The target is a DUF427 domain-containing protein from Alphaproteobacteria, and the binder is a nanobody.

Target sequence: MTAQCLDKDIKISPIKGRAHVLFDGAEIASSTKAMQLDEPGSPLRIYFPREDIQPSILEETETRTHCPYKGEAWYCTIKTLTATGTDQVWYYPDPCPLVEPIRDMLAFWGDRIEVRLSEV
Parent nanobody, numbered sequentially along the chain: QVQLVESGGGLVQPGGSLRLSCAASGFTFSKRDMYWVRQAPGKGPEWLSHMYYDTGSAKYTDSVKGRFTISRDNAKNTLYLQMNSLKPDDTAVYYCVAESFGPGDAFYWGQGTQVTVSS

This is the structural model for those sequences.
């Protein structure tokens, strides 16, 4: 069964400055190489290179979802000594062509997550 | 909880018409783009129509353009698909789908309603 990739006016560009992710008040990611995804109707999303996240806190899960504009999302759980963020991280290992620049990059969402942008 | 419940499917002769309904609950219907998607046996999903919440405008795939009309009634939280000039190739399960902007940008799907076009 062939996945369909629809078209949308999605714009992807490098961030300016530095992007940060805080989970439960602690910084778990910091990047000057993150990508900004601007999609009509959506809040701005920031996608982080995997190398800029502490890998020991991420646990792959079997959760899968589908976006007709981006493809199949794969998920990770955030697990620290004090908190668990079930399926609060996703990425696209085989994205639709429209969003190729965010291939394998991580997005963060949900309770206890704060994404901040700052100048370098 | 988000629910999308389709109805109005059935058996119809070629050239006939059907009107599908989708009752929506558990989210702010008037603030969501909505879609009709169909899946025929042995084929991948076909995204037929896109209803924009903010302008009320709609887009259609070429295979149904001019024959199918998507509409919404925000007072009743209901999405519709009027299907005219039906062909055997329109035989499929038809799904009501809503944009969510939640995790993974996943969309909400109904359970579907069967439409069969046969003489």
């Amino acid at each position: 069964m062939t996945a369909q990739c629809l078209d949308k006016d999605i714009k992807i560009s490098p961030i300016k400055g530095r992007a940060h992710v805080l989970f439960d008040g602690a910084e778990i990611a910091s990047s000057t190489k993150a990508m900004q995804l601007d999609e009509p109707g959506s809040p701005l999303r920031i996608y982080f290179p995997r190398e800029d996240i502490q890998p020991s806190i991420l646990e792959e899960t079997e959760t899968r979802t589908h976006c007709p504009y981006k493809g199949e999302a794969w998920y990770c759980t955030i697990k620290t000594l004090t908190a668990t963020g079930t399926d609060q991280v996703w990425y696209y290992p085989d994205p639709c062509p429209l969003v190729e620049p965010i291939r394998d990059m991580l997005a963060f969402w949900g309770d206890r997550i704060e994404v901040r942008l700052s100048e370098v | 909880q988000v629910q999308l419940v389709e109805s109005g499917g059935g058996l119809v002769q070629p050239g006939g018409s059907l009107r599908l309904s989708c009752a929506a609950s558990g989210f702010t219907f008037s603030k969501r783009d909505m879609y009709w998607v169909r899946q025929a046996p042995g084929k991948g999903p076909e995204w037929l129509s896109h209803m924009y919440y903010d302008t009320g405008s709609a887009k259609y795939t070429d295979s149904v353009k001019g024959r199918f009309t998507i509409s919404r009634d925000n007072a009743k939280n209901t999405l519709y698909l009027q299907m005219n000039s039906l062909k055997p190739d329109d035989t499929a399960v038809y799904y009501c789908v809503a944009e969510s902007f939640g995790p993974g940008d996943a969309f909400y799907w109904g359970q579907g309603t069967q439409v069969t076009v046969s003489s």

All structures and binding changes here are computed, not measured: they reflect how a structure prediction model rates the interface of each variant.

## Mutant 1: D54R and G102E

Q: D54, in the binding loop CDR2, has no steady contact with the target. G102, in CDR3, makes a backbone hydrogen bond to the target's R45. What happens when D54R and G102E are made together?

A: The double mutant is predicted to impair binding severely, so the parent sequence stands. Neither new side chain can be placed reliably. One possible reason is that glutamate puts a bulky side chain where glycine has none, though D54R may contribute too.

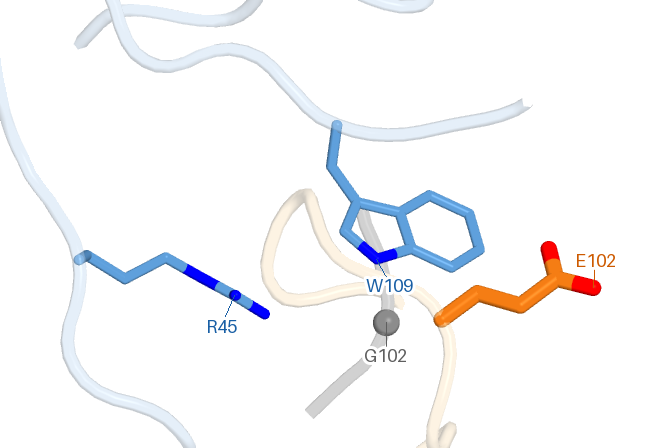
Close-up of G102E, with the old residue gray, the new one orange, and the target's R45 and W109 blue. Here and below, any dashes link polar atoms that lie close in one sampled model; the text goes by what most predictions agree on, which may be fewer bonds.

## Mutant 2: F101Y and G104P

Q: Both positions are in CDR3. F101 lies against the target's E39, G41 and S42, and its backbone hydrogen-bonds to R45. The backbone of G104 hydrogen-bonds to the target's Y75 and Y92. Do F101Y and G104P help?

A: This mutant is far less likely to bind, by the model, and the parent sequence is kept. The new contacts cannot be read with confidence. Proline stiffens a chain and has less capacity for backbone hydrogen bonds, which may matter at a position that relies on them.

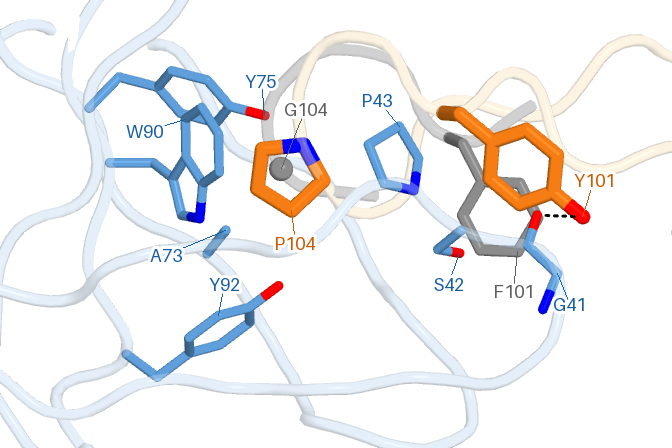
Close-up of F101Y and G104P near the target's G41, S42, P43, Y75, W90 and Y92.

## Mutant 3: G102K and A106E

Q: G102 offers its backbone to the target's R45, while A106, further along CDR3, rests its small side chain against the target's T65. What do G102K and A106E do?

A: The pair is strongly disfavored by the calculation, and the parent sequence remains. No dependable contacts emerge for either residue. Both substitutions put a long, charged side chain in place of a very small one, so crowding is a plausible cause.

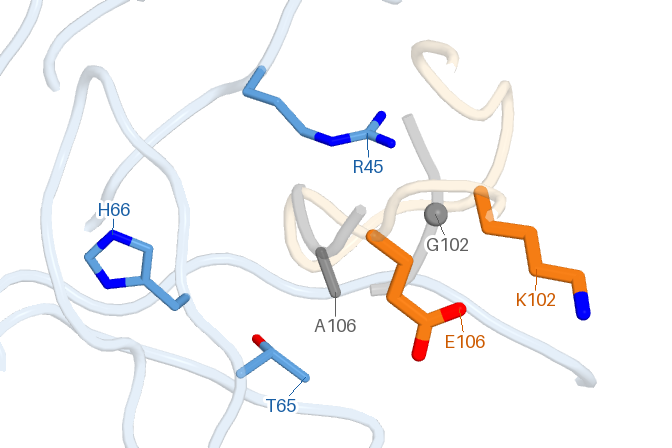
Close-up of G102K and A106E, with the target's R45, T65 and H66.

## Mutant 4: Y53G and G102E

Q: Y53, in CDR2, has no steady target contact in the parent sequence. It is changed to glycine alongside G102E, which again alters the residue whose backbone bonds to the target's R45. Is the mutant better or worse?

A: It is expected to be a much weaker binder, and neither substitution is carried forward. The modelled positions of G53 and E102 are too uncertain to interpret. Added bulk at 102 again fits the result, but the contacts do not show how much Y53G contributes.

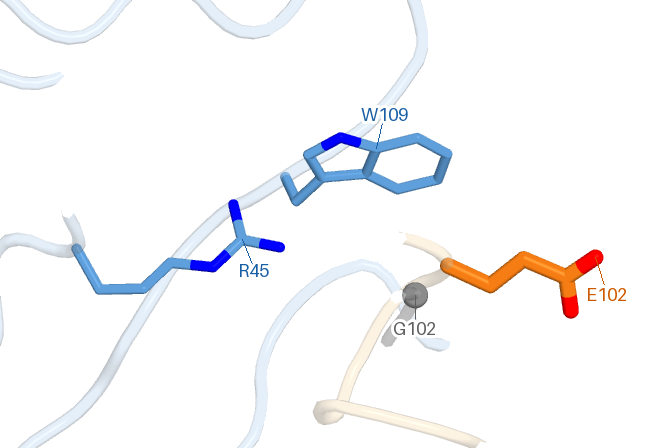
Close-up of G102E beside the target's R45 and W109.

## Mutant 5: G102Q and G104V

Q: Two CDR3 glycines change at once. G102 bonds through its backbone to the target's R45, and G104 does the same to Y75 and Y92. Can uncharged side chains, in G102Q and G104V, be accommodated?

A: Not according to the model, which predicts a large loss of binding. The parent sequence is unchanged, and neither new residue settles into a trustworthy position. Since glutamine and valine carry no charge, size or lost backbone flexibility is a likelier explanation than charge.

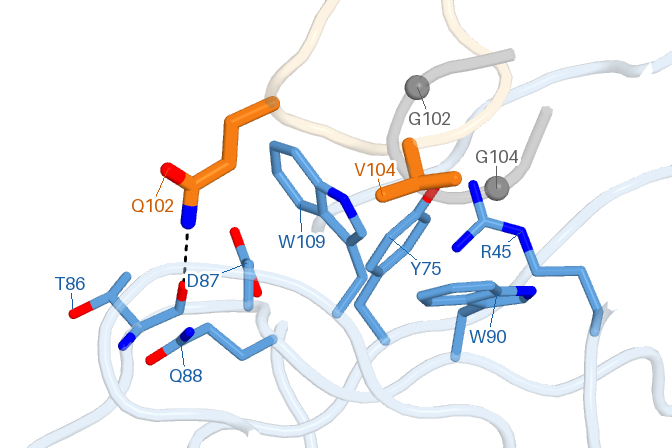
Close-up of G102Q and G104V, drawn with the target's R45, Y75, W90 and W109.

## Mutant 6: P103M and G104P

Q: P103 lies against the target's W90 and W109 and makes a backbone hydrogen bond to Y75. Its neighbor G104 uses its backbone to reach Y75 and Y92. What if the proline is in effect moved along by one, as P103M and G104P?

A: Binding is predicted to suffer badly, and the parent sequence stays in place. The model gives no clear view of M103 or P104. Methionine is still hydrophobic but far more flexible than proline, so the loop may lose its shape, though the two effects cannot be separated.

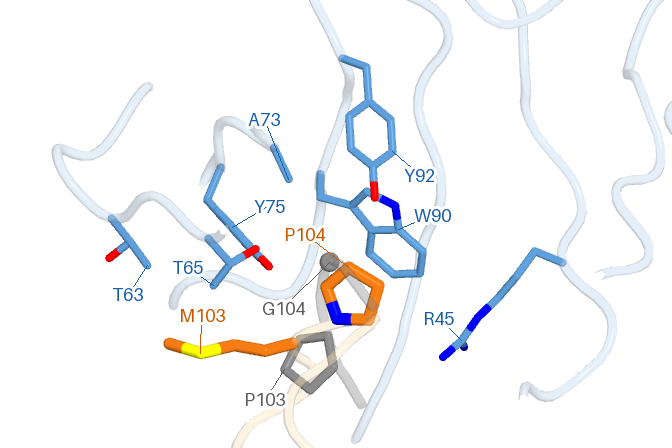
Close-up of P103M and G104P, with the target's R45, T65, Y75, W90 and Y92.

## Mutant 7: F101Y and F107M

Q: These two CDR3 phenylalanines touch different patches. F101 meets the target's E39, G41 and S42 and bonds to R45 through its backbone; F107 sits against P68 and Y69. How does the mutant with F101Y and F107M fare?

A: The calculation disfavors it by a wide margin, leaving the parent sequence as before. Where the new side chains go is unclear. F107M gives up an aromatic ring beside the target's Y69, which may weaken that contact, but F101Y could also be responsible.

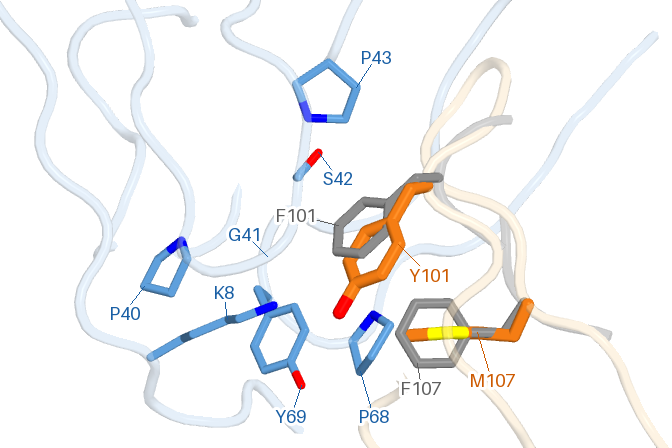
Close-up of F101Y and F107M near the target's G41, S42, P43, P68 and Y69.

## Mutant 8: G104K and D105E

Q: D105, in CDR3, forms salt bridges with the target's R45 and K70 and lies against C67 and K70, although E39, of like charge, is close by. G104 contributes backbone hydrogen bonds to Y75 and Y92. What follows from G104K and D105E?

A: The mutant is expected to be a far weaker binder, so the parent sequence is retained. The model cannot fix either new residue. Glutamate keeps the negative charge but is longer, and lysine is much larger than glycine, so a poor fit is a reasonable inference.

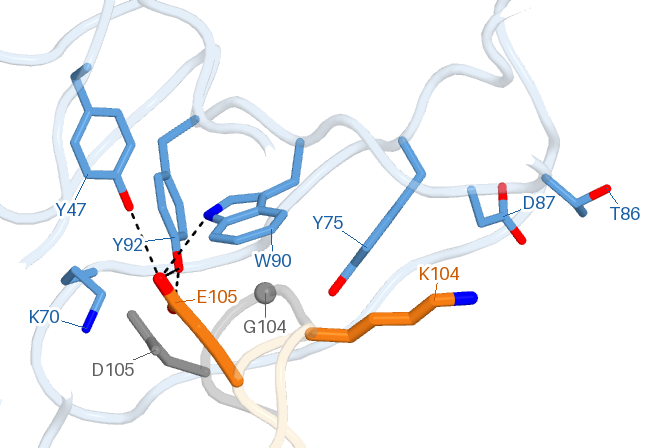
Close-up of G104K and D105E around the target's Y47, K70, Y75, W90 and Y92.

## Mutant 9: P103L and D105N

Q: P103 touches the target's W90 and W109 and bonds to Y75 through its backbone. D105 holds salt bridges to R45 and K70. Can P103L and D105N replace them?

A: The mutant is less likely to bind, by the model; the loss is clear, if not among the most drastic. The parent sequence is kept, and the new contacts remain unresolved. Asparagine has no charge and so cannot form the salt bridges that aspartate makes, which may account for part of the loss.

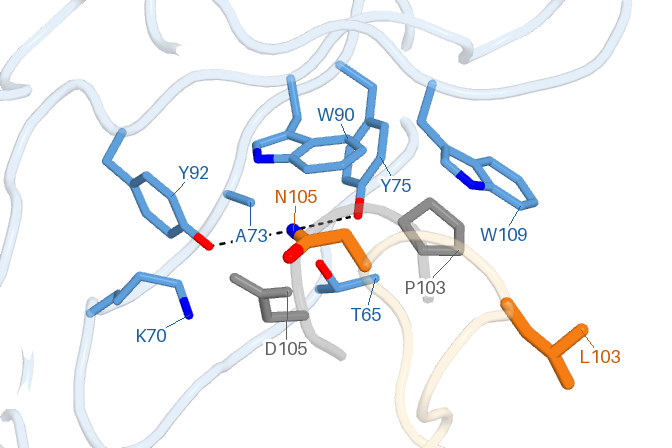
Close-up of P103L and D105N, with the target's K70, Y75, W90, Y92 and W109.

## Mutant 10: P103K and G104S

Q: The same CDR3 turn is tested with polar residues. P103 meets the target's W90 and W109 and bonds to Y75, and G104 bonds to Y75 and Y92 through its backbone. What is the effect of P103K and G104S?

A: Binding is predicted to be greatly impaired, and the parent sequence does not change. Neither K103 nor S104 has a well-defined position. Placing a charged lysine next to two tryptophans is a likely weakness; serine is a much smaller change, but its own effect is not isolated here.

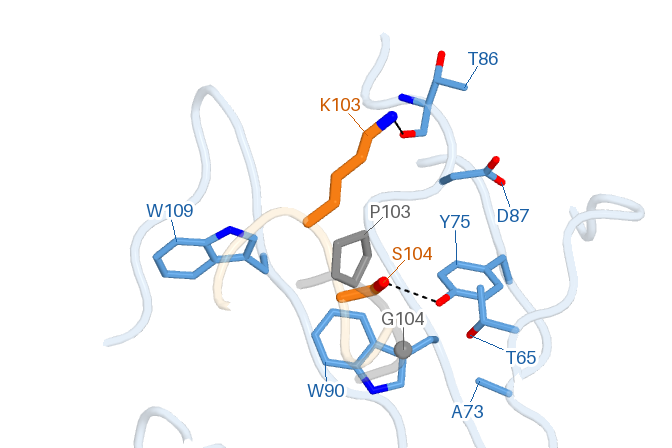
Close-up of P103K and G104S beside the target's T65, Y75, W90 and W109.

## Mutant 11: E99D and G104Y

Q: E99, at the start of CDR3, forms a salt bridge with the target's K8 but also lies near E39, which shares its charge. G104 makes its backbone bonds to Y75 and Y92. What do E99D and G104Y bring?

A: The outcome is a sharply weaker predicted binder, and the parent sequence carries on. The placement of both residues is doubtful. Tyrosine is very large for a position held by glycine, while aspartate keeps the charge that sits poorly beside E39; either could contribute.

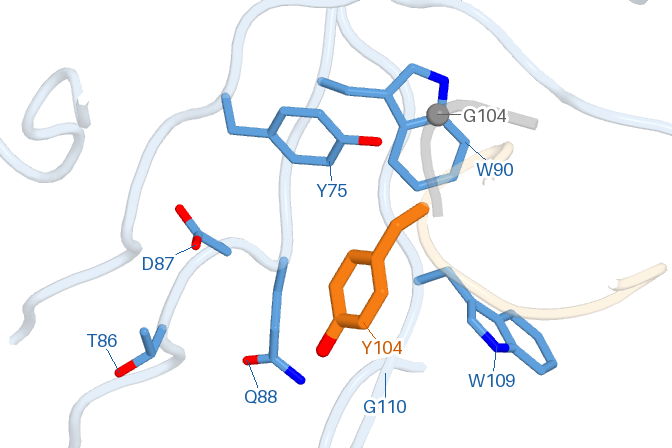
Close-up of G104Y, drawn with the target's Y75, W90 and W109.

## Mutant 12: F101S and G104P

Q: F101 covers the target's E39, G41 and S42 and bonds to R45 through its backbone, while G104 bonds to Y75 and Y92. This time F101S accompanies G104P. Does a small polar residue at 101 do better?

A: No: the calculation strongly disfavors the mutant, and the parent sequence is preserved. The model offers no reliable contacts for S101 or P104. Serine lacks the aromatic surface of phenylalanine, which probably costs contact, and the proline may add its own strain.

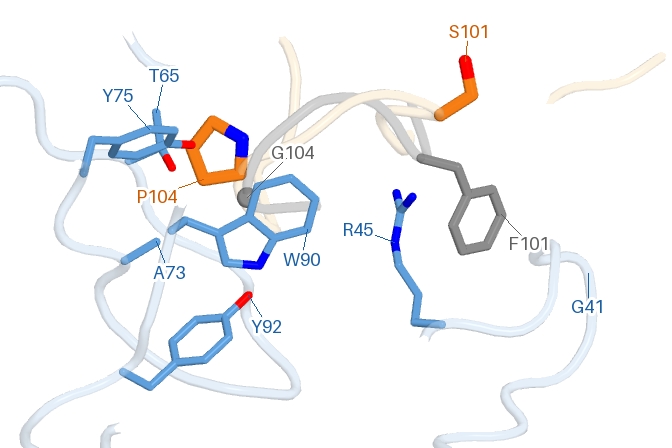
Close-up of F101S and G104P, laid onto the earlier design's pose, with the target's G41, R45, Y75, W90 and Y92.

## Mutant 13: F101S and G102D

Q: F101S returns, now beside G102D. The parent's F101 touches the target's E39, G41 and S42, and both residues make backbone hydrogen bonds to R45. Could a negative charge at 102 be useful near that arginine?

A: The model does not support the idea: the mutant is expected to bind much more weakly. The parent sequence holds, and no new salt bridge can be claimed because the residues are not confidently placed. Lost aromatic surface at 101 and an added side chain at 102 are both plausible causes.

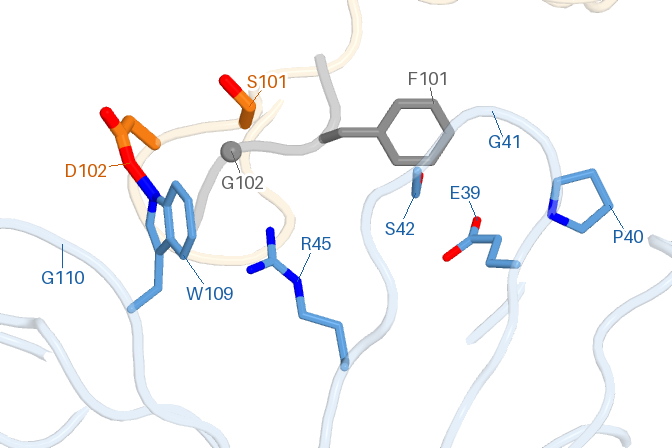
Close-up of F101S and G102D near the target's E39, G41, S42, R45 and W109.

## Mutant 14: Y35G and G104S

Q: Y35, in CDR1, hydrogen-bonds to the target's Y69. G104 makes backbone hydrogen bonds to Y75 and Y92. What happens when Y35G removes one side chain and G104S adds a small one?

A: The mutant is predicted to improve binding, and both substitutions enter the parent sequence. G35 has no steady contact, but nearby D33 gains a salt bridge with the target's K8 and touches and hydrogen-bonds to Y69. S104's side chain hydrogen-bonds to T65 and Y75 and lies against W90, while its backbone bonds to K70 and Y92. Some contacts disappear: W47 with L6, the backbone of P103 with Y75, and D105 with C67. Removing the tyrosine may give D33 room, but the two substitutions are not tested apart.

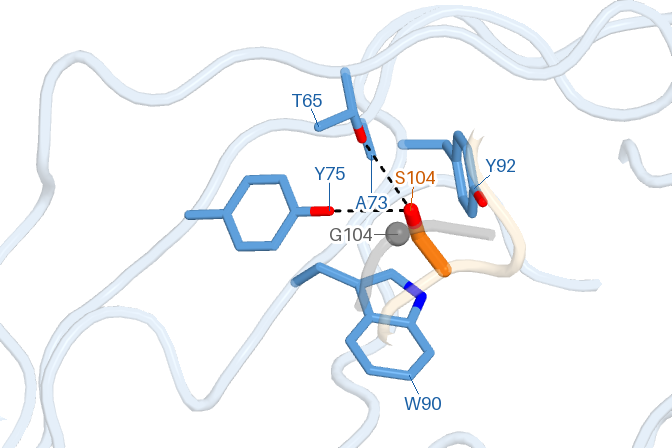
Close-up of G104S, with the target's T65, Y75, W90 and Y92.

## Mutant 15: R32N and G35Y

Q: In the updated parent sequence, neither R32 nor G35, both in CDR1, touches the target steadily. G35Y restores the original tyrosine, and R32N comes with it. Does the mutant gain?

A: It is far less likely to bind, by the model, so G35 and R32 stay. Neither new side chain has a clear location. The tyrosine's bulk may interfere with the contacts D33 has gained, but R32N is changed too and its share is unknown.

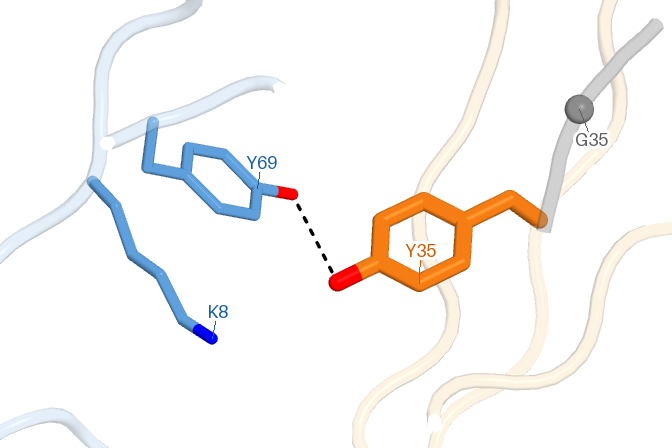
Close-up of G35Y beside the target's K8 and Y69.

## Mutant 16: P103I and F107Y

Q: P103 still lies against the target's W90 and W109. F107 touches P68 and Y69 and shares a backbone-to-backbone hydrogen bond with H66. Are P103I and F107Y close enough to the originals to work?

A: The calculation says they are not, and by a large margin; the parent sequence is untouched. The new contacts are indistinct. Isoleucine is still hydrophobic and tyrosine still aromatic, so the cause may lie in shape or in the added hydroxyl group.

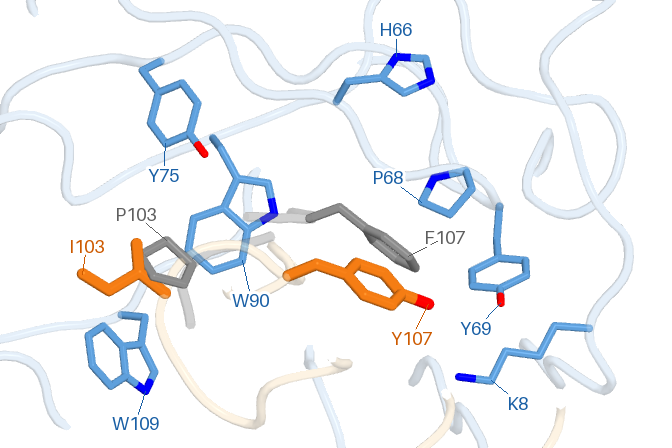
Close-up of P103I and F107Y, with the target's H66, P68, Y69, W90 and W109.

## Mutant 17: D33A and G102R

Q: D33, in CDR1, now forms a salt bridge with the target's K8 and also touches and hydrogen-bonds to Y69. G102 bonds to R45 through its backbone. What do D33A and G102R do?

A: Binding is predicted to be heavily impaired, and the parent sequence stays. A33 and R102 have no dependable position. Alanine cannot form the salt bridge or the side-chain hydrogen bond, a likely loss, while arginine adds bulk at 102.

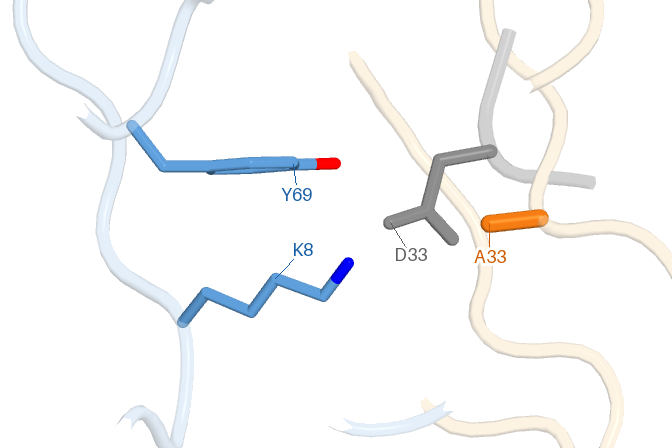
Close-up of D33A near the target's K8 and Y69.

## Mutant 18: E99R and F101W

Q: E99 pairs with the target's K8 but sits close to the like-charged E39. F101 lies against G41 and S42. What is the result of reversing the charge with E99R and enlarging the ring with F101W?

A: This mutant is favored by the calculation, and both substitutions are adopted. R99 forms a salt bridge with E39, though K70, of like charge, is near. W101 makes only slight contact with P43, so its larger ring does not explain the gain. Elsewhere, Y52 now touches K8 and Y53 touches G41, while D33 comes near E39 and no longer lies against Y69; P103 loses W90, and S104 its hydrogen bond to T65. Turning a repulsion at E39 into an attraction is the likeliest reason, but the pair is not separated.

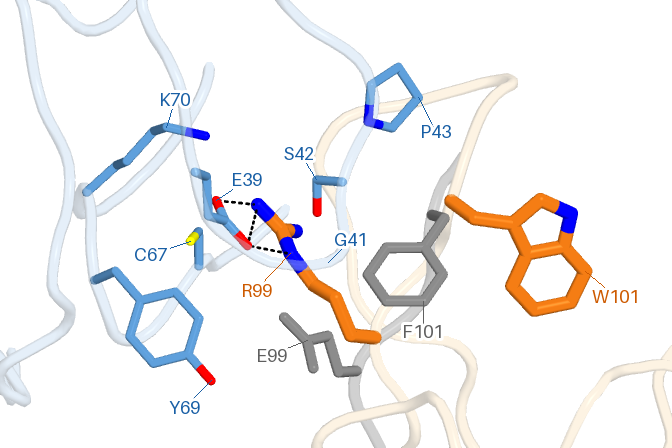
Close-up of E99R and F101W, with the target's E39, G41, S42, P43 and K70.

## The resulting design

The last mutant is the overall best. It differs from the starting nanobody by Y35G, E99R, F101W and G104S, and is predicted to bind far better, with moderate confidence in its interface.

Final nanobody sequence: QVQLVESGGGLVQPGGSLRLSCAASGFTFSKRDMGWVRQAPGKGPEWLSHMYYDTGSAKYTDSVKGRFTISRDNAKNTLYLQMNSLKPDDTAVYYCVARSWGPSDAFYWGQGTQVTVSS

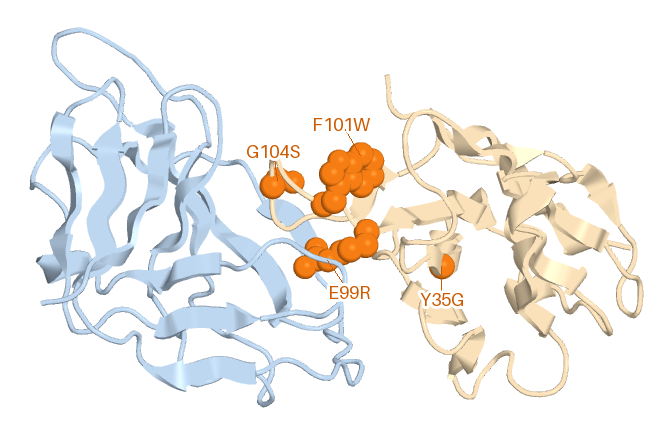
The whole final complex, with the target pale blue, the nanobody pale orange, and the side chains that differ from the start as orange spheres.

## What this target wants from a binder

The predictions favor matching charge to the target's mixed surface. Near E39, a positive residue at 99 appears better than a negative one, while D33 serves K8 and D105 serves R45 and K70. D105E and D105N both accompany losses, so both the length and the charge of aspartate seem to matter, although each has a partner substitution.

In CDR3, position 102 favors glycine: every replacement tried, whether acidic, basic or neutral, comes with a large loss. P103 also seems best left alone. Position 104 favors something small; serine succeeds with Y35G but fails with P103K, and proline, valine, lysine and tyrosine all accompany losses. F107 is best kept as an aromatic without a hydroxyl, against P68 and Y69, and A106 as a small residue beside T65. Position 101 is less clear: tyrosine and serine fail, while tryptophan appears in the best design with little contact of its own.

Outside CDR3, glycine at 35 looks preferable to tyrosine. In the final model, R32 and Y53 hydrogen-bond to the backbone of G41, Y52 to that of D7, and H50 to Y69, so these polar side chains are worth keeping. The main things to avoid are bulk at the CDR3 glycines and negative charge beside E39. Because every mutant combines two substitutions, these remain leanings rather than proven rules.